# A minibinder against a Chloroflexota MPN domain

The binder covered a surface made of one short helix and the loops around it, on an MPN domain-containing protein from Chloroflexota. Computation supplied every structure and every outcome described here, and none was measured.

Target sequence: MTGPPEEQLILTAGQVAEMVTHAWAEHPNEACGILGGRDGRAEKVYPLPNTERSSVRYLAEPQAQLEAMLEIEERGWKIVAIYHSHPHSPAYPSFTDVEMACYPESLYLIISLAEREKPVLRAFRIHIENESEGETETEVEIGQIEEVKVRVEE

Starting binder, 93 residues: MSAYEYLKKVLTGSPAAIEELKSLSDEEFNEIMEELIDEIEEILSGGGSRRRRKAEAEEKFDVVNIALQYVPYDRLSRKLIRRLRRILRELMQ

Folding the sequences together gives this model.
Amino acid sequence: MTGPPEEQLILTAGQVAEMVTHAWAEHPNEACGILGGRDGRAEKVYPLPNTERSSVRYLAEPQAQLEAMLEIEERGWKIVAIYHSHPHSPAYPSFTDVEMACYPESLYLIISLAEREKPVLRAFRIHIENESEGETETEVEIGQIEEVKVRVEE
Amino acid sequence: MSAYEYLKKVLTGSPAAIEELKSLSDEEFNEIMEELIDEIEEILSGGGSRRRRKAEAEEKFDVVNIALQYVPYDRLSRKLIRRLRRILRELMQ
């Protein structure tokens, strides 16, 4: 191989159904959660409460998020993806999503419900280069968005 | 028609309207976005309660977020990106 293997996020059809059901249950507000697993493969979906109750942004409830993260660690897993839904917009990160991406080692999975009866799932790596709090010369770095293939196994 | 009203109309319109937005040159796109950013900054620096100003500004910022899902924000100038970050930080306070 001439470079690193091409990254992908591997989900089961059951996990997709779980997240889509969650997204519809929260509609028209954004749903959010995390996926625990390893090697780009999701093993468990952790739906989380969204404290913002908003159709355009989310903030996972901190206690529930901590509990999920502790279980993931106990199982020897990692956070392989953080997901949220876009009830009315495409499956692509918003400016706010990019700026608030705190977990550079995780993928960001976005579930769009903008098209009726056709949920769209897309995953992204968001590169946050050198956080420059108070820095003036190189502060204007744009976050880079790289789409990652989503593979759904039966 | 203000930038806000234009973008809101396009983004809630037909797929053809959205494709027309995507086809704008970088210069045209930056001019429209700068006008919207000007509107948001004017609201945040204006009179009235802080809560009301933030709510009104947030409504316009939602249009920014949606537009940038169709037209990637790396087409914006670095100066506009910096202004958007300042606005976002203020809205999150």

The target helix presented hydrophobic F95, V98 and M100 alongside polar T96 and acidic E99. The binder's fourth helix lay across F95 and neighbouring target residues, including V56, R57, S89 and P90. Its fifth helix met the same target helix and a loop carrying V140 and I142. Each variant was made from, and compared with, the best design up to that point, called the parent sequence.

## The target helix and its flanking loops

The first variant combined F61I, Y73L and L88F. Binder F61 had rested on target F95, Y73 on target F95, V98 and I142, and L88 on target T96 and E99. Together the substitutions sharply reduced predicted binding. No reliable pose emerged. All the new side chains were hydrophobic, so shape or the lost hydrogen bond from Y73 to the target's G143 backbone may have mattered, but no single substitution could be blamed.

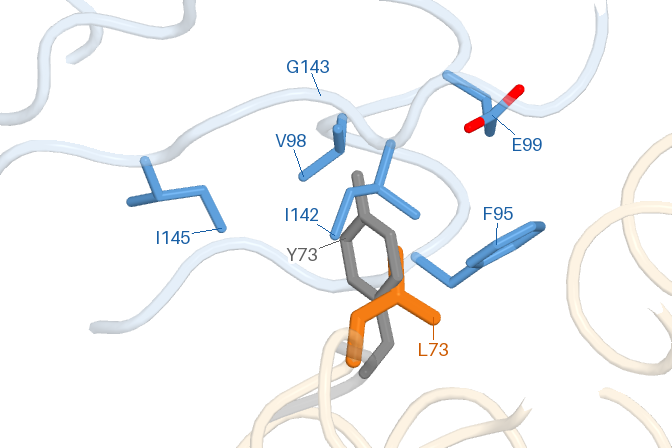
Y73L laid onto the parent pose near target F95, V98 and I142, with the old side chain gray, the new one orange and target residues blue. Each close-up shows one of several predicted models, with close polar atoms joined by dashes; the description keeps to bonds found in a majority of the models.

Y70K replaced a tyrosine that lay against target P90. The computed verdict was neutral, and the parent sequence stayed. The lysine only grazed P90, and hydrogen bonds from binder Q69 and R78 were lost, suggesting that these contacts contributed little at this stage.

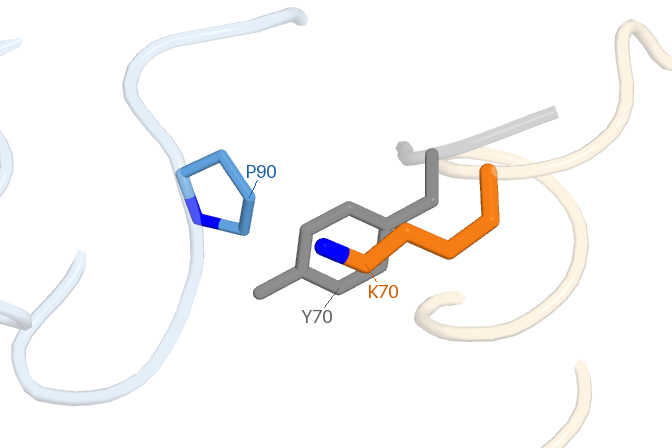
Y70K beside target P90.

E58L, R78K and M92N came together. Binder E58 had formed a salt bridge with target R57, R78 had packed on target V140 and hydrogen-bonded to its backbone, and M92 had brushed target R57 and M100. Relative to the parent sequence, predicted affinity fell. The binder could not be placed with confidence, leaving the cause unresolved.

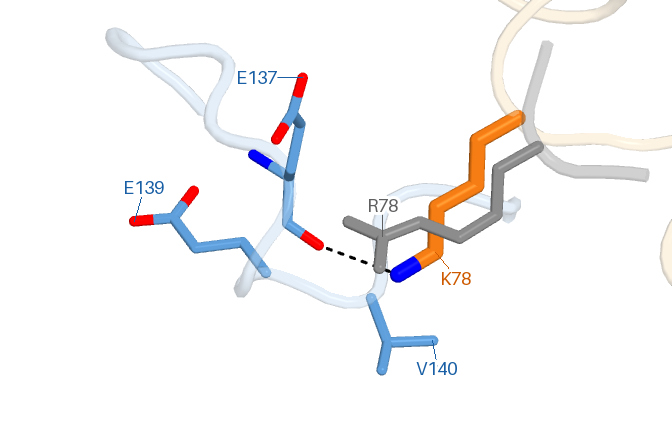
R78K with target E137, E139 and V140.

L88N alone changed the leucine lying on target T96 and E99. The prediction was worse, again without a dependable pose. Asparagine is similar in size but polar, so the leucine's nonpolar surface probably helped hold the binder against the target helix.

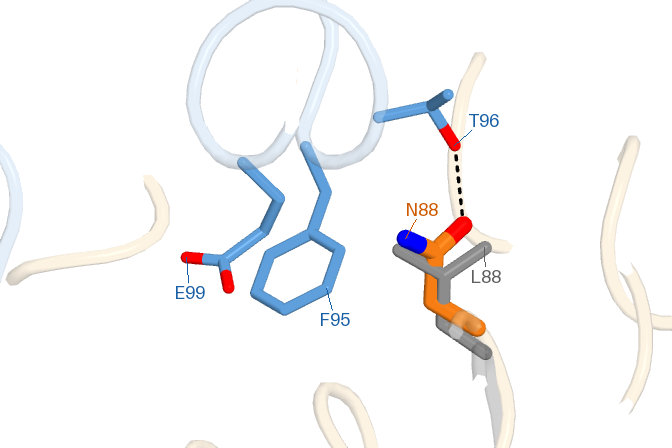
L88N with target F95, T96 and E99.

Y73R changed the loop tyrosine that covered target F95, V98 and I142. With it in place, the modelled binder plausibly bound better, and it became the parent sequence. The arginine still packed on F95 and V98 and added a salt bridge with target E99. Its long stem and charged tip appeared to suit a hydrophobic patch with an acidic rim, even though binder E58 lost its salt bridge and I81 its contact with target I142.

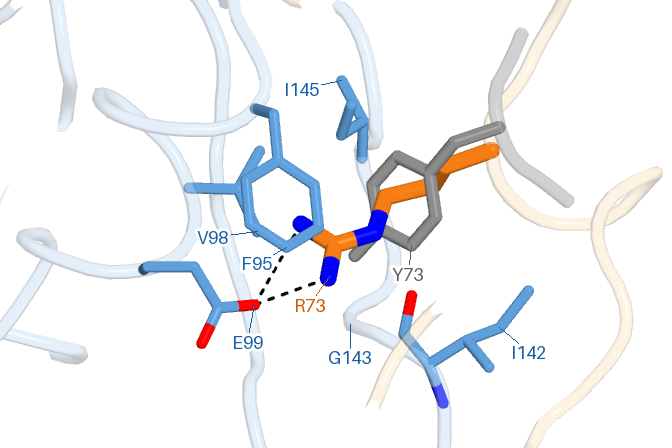
Y73R with target F95, V98, E99 and I142.

## The polar surface around target S94

The next variant carried I66L, Q69R and R78K. Binder I66 had skimmed target S89, and R78 had rested on target V140 and I142. Binder Q69 had hydrogen-bonded to target H86 and S89 and the backbone of P90 and Y92. The combination favored binding in the model and was carried forward.

Binder R69 reached a salt bridge with target E30 and hydrogen-bonded to S89 and the V56 backbone, while binder D62 paired with target R57. Binder L66 remained marginal and K78 kept only the I142 contact. The arginine's reach and charge were the likeliest explanation, though Q69R was never tested alone.

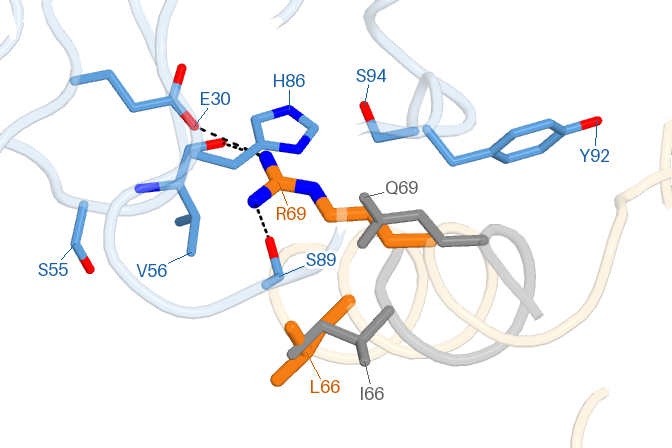
Q69R and I66L with target E30, V56, H86, S89 and S94.

N65Y, K78D and R82M followed. Binder N65 had hydrogen-bonded to target T96 and the backbone of F95 and T96, K78 had touched target I142, and R82 had paired with target E137. Predicted binding dropped steeply, with no credible pose. A tyrosine may have been too large for the asparagine's site, and the other substitutions made the binder more negative beside an acidic target loop.

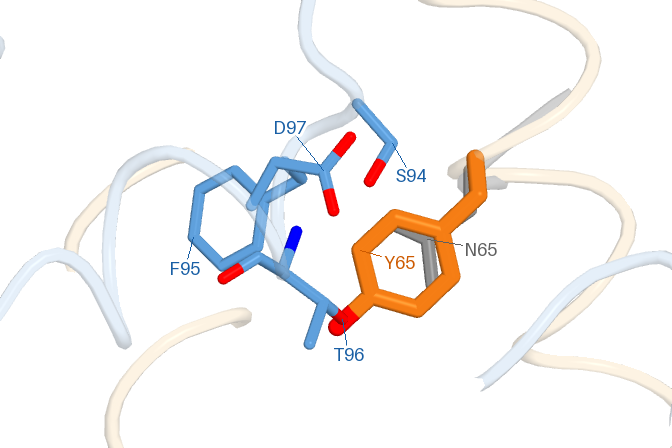
N65Y laid onto the parent pose beside target S94, F95, T96 and D97.

N65F, Y70V and R73D altered that same asparagine, the tyrosine on target P90 and the arginine paired with target E99. The computed verdict was a large loss, and no pose was well defined. Phenylalanine cannot make the asparagine's hydrogen bonds, and an aspartate near E99 would replace attraction with repulsion. Either could have contributed.

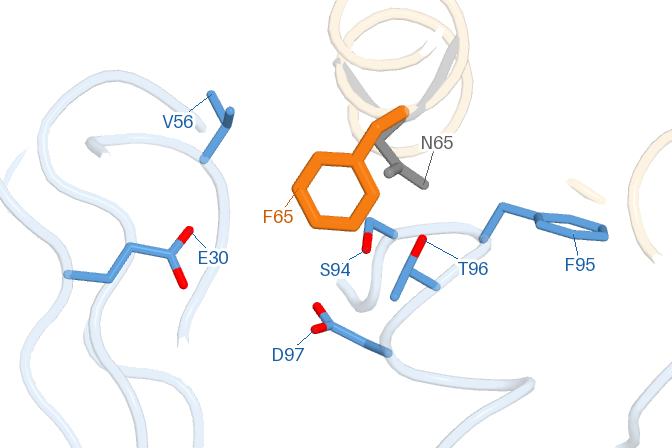
N65F laid onto the parent pose near target V56, S94, F95 and T96.

## Hydrophobic contacts along the target helix

F61W, Y70K and I81V changed binder F61 and I81, both on target F95, and Y70, on target P90. Predicted affinity fell far below that of the parent sequence, and the binder's placement became uncertain. Since Y70K had been neutral in an earlier background, suspicion fell on enlarging one neighbour of F95 while shrinking another.

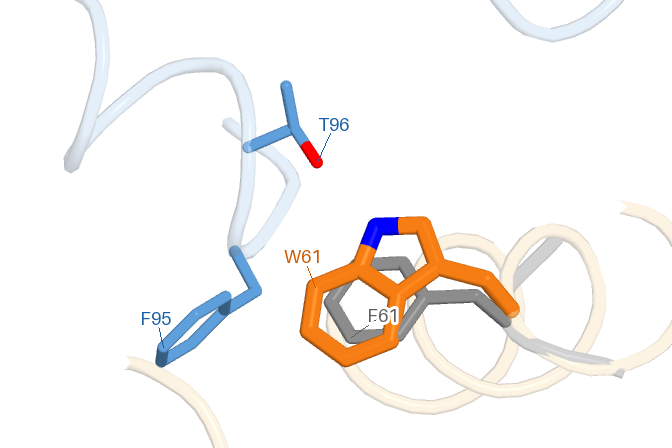
F61W laid onto the parent pose beside target F95 and T96.

M92Q replaced a methionine resting on target M100. The prediction showed no real difference, so the parent sequence was retained. Glutamine made the same contact, suggesting that this edge position did not need a hydrophobic tip.

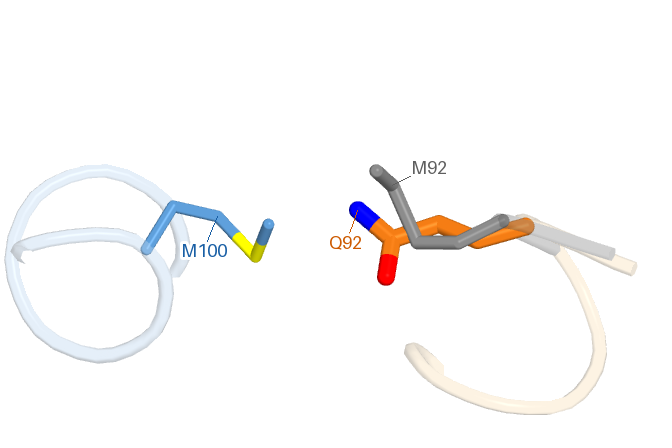
M92Q beside target M100.

D62W, R82N and L88T were tried together. Binder D62 had touched target V56 and paired with R57, R82 had paired with target E137, and L88 had covered target F95, T96 and E99. The variant was expected to bind far worse and gave no trustworthy pose. Losing the salt bridges may have compounded a polar replacement at binder position 88, where L88N had already fared poorly.

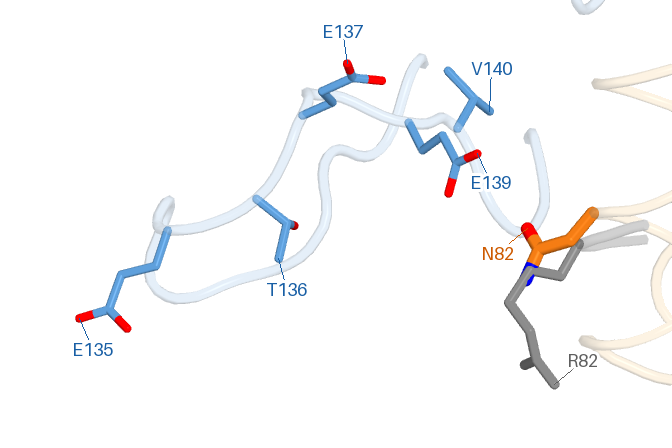
R82N with target E135, T136, E137 and V140.

## The start of the target helix and the acidic loop

K60Y, N65D and M92Q involved a binder lysine with no stable target contact, the asparagine bonded to target F95 and T96, and the methionine on target M100. This set favored predicted binding and became the parent sequence. Binder Y60 made no lasting contact, Q92 stayed on M100, and D65 kept the hydrogen bonds while also packing on T96. Backbone NH groups at the start of a helix suit a negative acceptor, so N65D was the probable contributor, although it was not isolated.

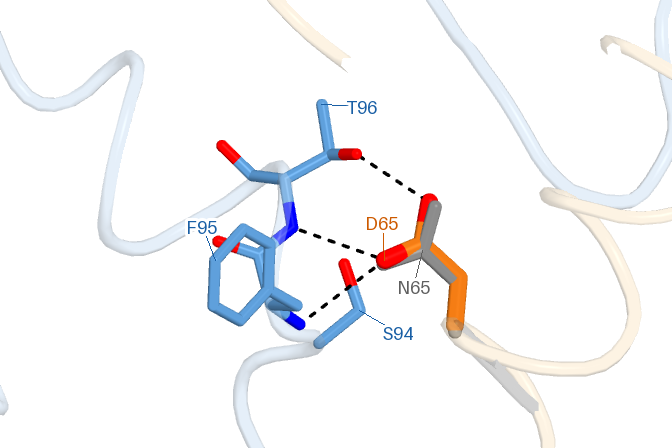
N65D with target S94, F95 and T96.

D65Q then changed only that aspartate, which sat against target S94 and T96. It greatly reduced predicted binding and left no dependable pose. Asparagine had been accommodated here, so loss of charge alone seemed an insufficient explanation. The extra methylene probably put the hydrogen-bonding group out of register with the target backbone.

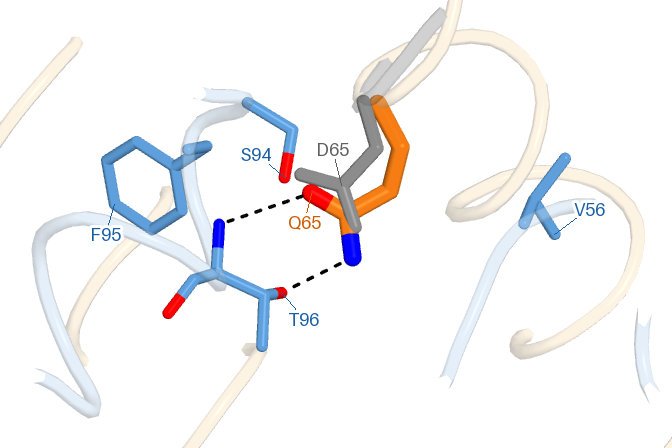
D65Q with target V56, S94, F95 and T96.

R82Y replaced an arginine that, in this parent sequence, no longer held a steady target contact. The computed verdict was a gain, and the substitution was kept. The tyrosine packed on target E135, T136, E137 and V140. Binder K79 gained a backbone-to-backbone hydrogen bond with E137, and binder R73 one to the target's F95 backbone. A broad ring may have supported this loop better than a flexible charged side chain.

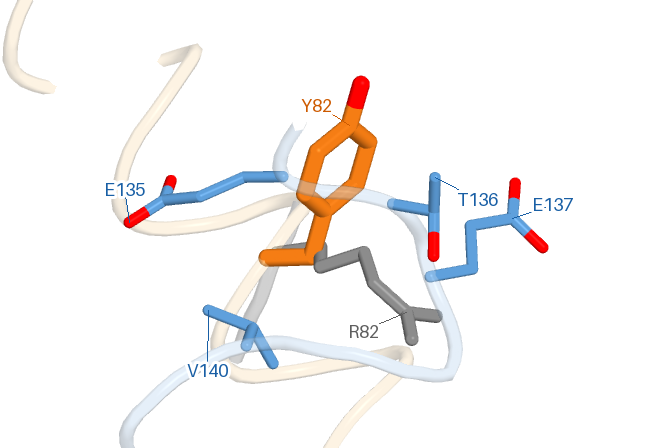
R82Y with target E135, T136, E137 and V140.

## Beside target F95

L68K changed a leucine packed on target F95. Predicted affinity was lower than for the parent sequence. The lysine still touched F95 and also reached target S94, but the newly gained hydrogen bonds of binder R73 and K79 disappeared. A long, positive side chain may have been unwelcome near the start of the target helix and shifted the pose.

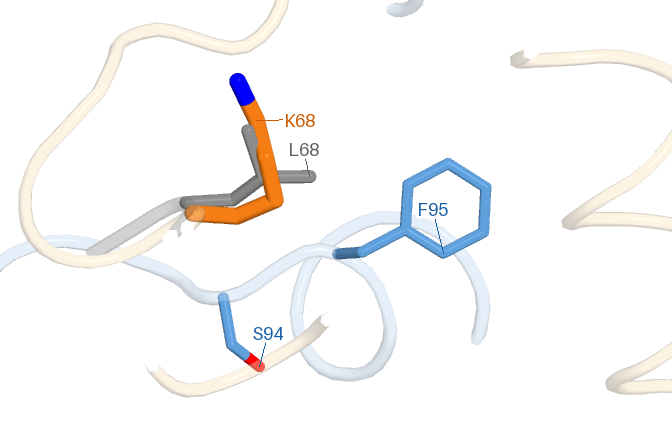
L68K with target S94 and F95.

D38E, E58R and L68T changed that leucine on target F95 and binder acids that had no steady target contact. The prediction was better, and all were retained. Binder T68 both packed on F95 and hydrogen-bonded to its backbone, and binder V64 moved onto F95 as L88 left it. Binder E38 made no lasting contact, while R58 sat near the like charge of target R57, which did not explain a gain. The small, hydrogen-bonding threonine was the most plausible contributor, but it was not tested alone.

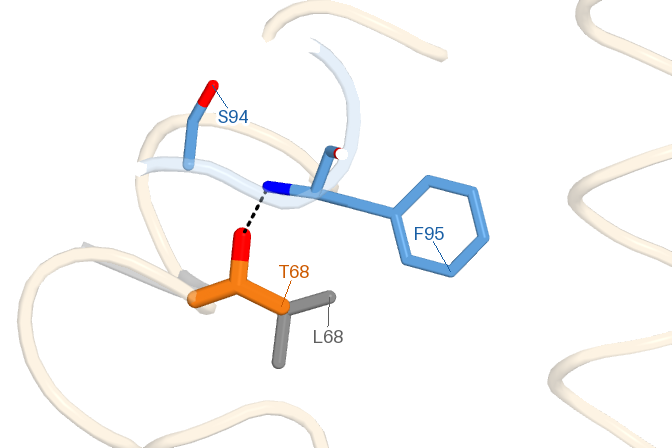
L68T with target S94 and F95.

## The whole interface

That variant was the best overall, with a confidently modelled interface and predicted binding far better than the starting binder's. It carried D38E, E58R, K60Y, N65D, I66L, L68T, Q69R, Y73R, R78K, R82Y and M92Q.

Final binder: MSAYEYLKKVLTGSPAAIEELKSLSDEEFNEIMEELIEEIEEILSGGGSRRRRKAEAREYFDVVDLATRYVPRDRLSKKLIYRLRRILRELQQ

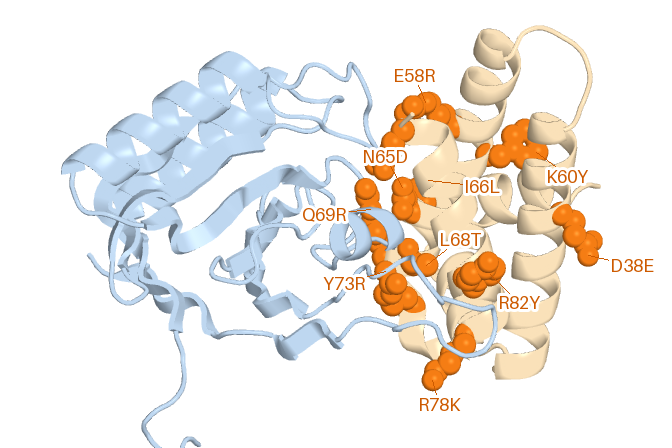
The final complex, with the target pale blue, the binder pale orange and side chains that differ from the start as orange spheres.

The predictions favored a close fit around target F95, supplied by binder F61, V64, T68, I81 and L84, with a leucine at binder position 88 against target T96 and E99. They favored a short hydrogen-bond acceptor at binder position 65, probably aspartate, facing the start of the target helix. Arginine suited binder position 73, covering target F95 and V98 while pairing with E99, and probably position 69, reaching target E30. Tyrosine at binder position 82 suited the target's acidic loop. Binder D62 and R85 also formed salt bridges, with target R57 and E99 respectively, though neither was tested alone. Binder positions 70 and 92 tolerated the single polar substitutions tried.

The clearest things to avoid were glutamine at binder position 65, lysine at 68 and asparagine at 88. Evidence from combined substitutions also argued, less firmly, against aromatic rings at binder position 65, acids at 73 or 78, and reshaping the side chains at 61 and 81 that enclosed target F95.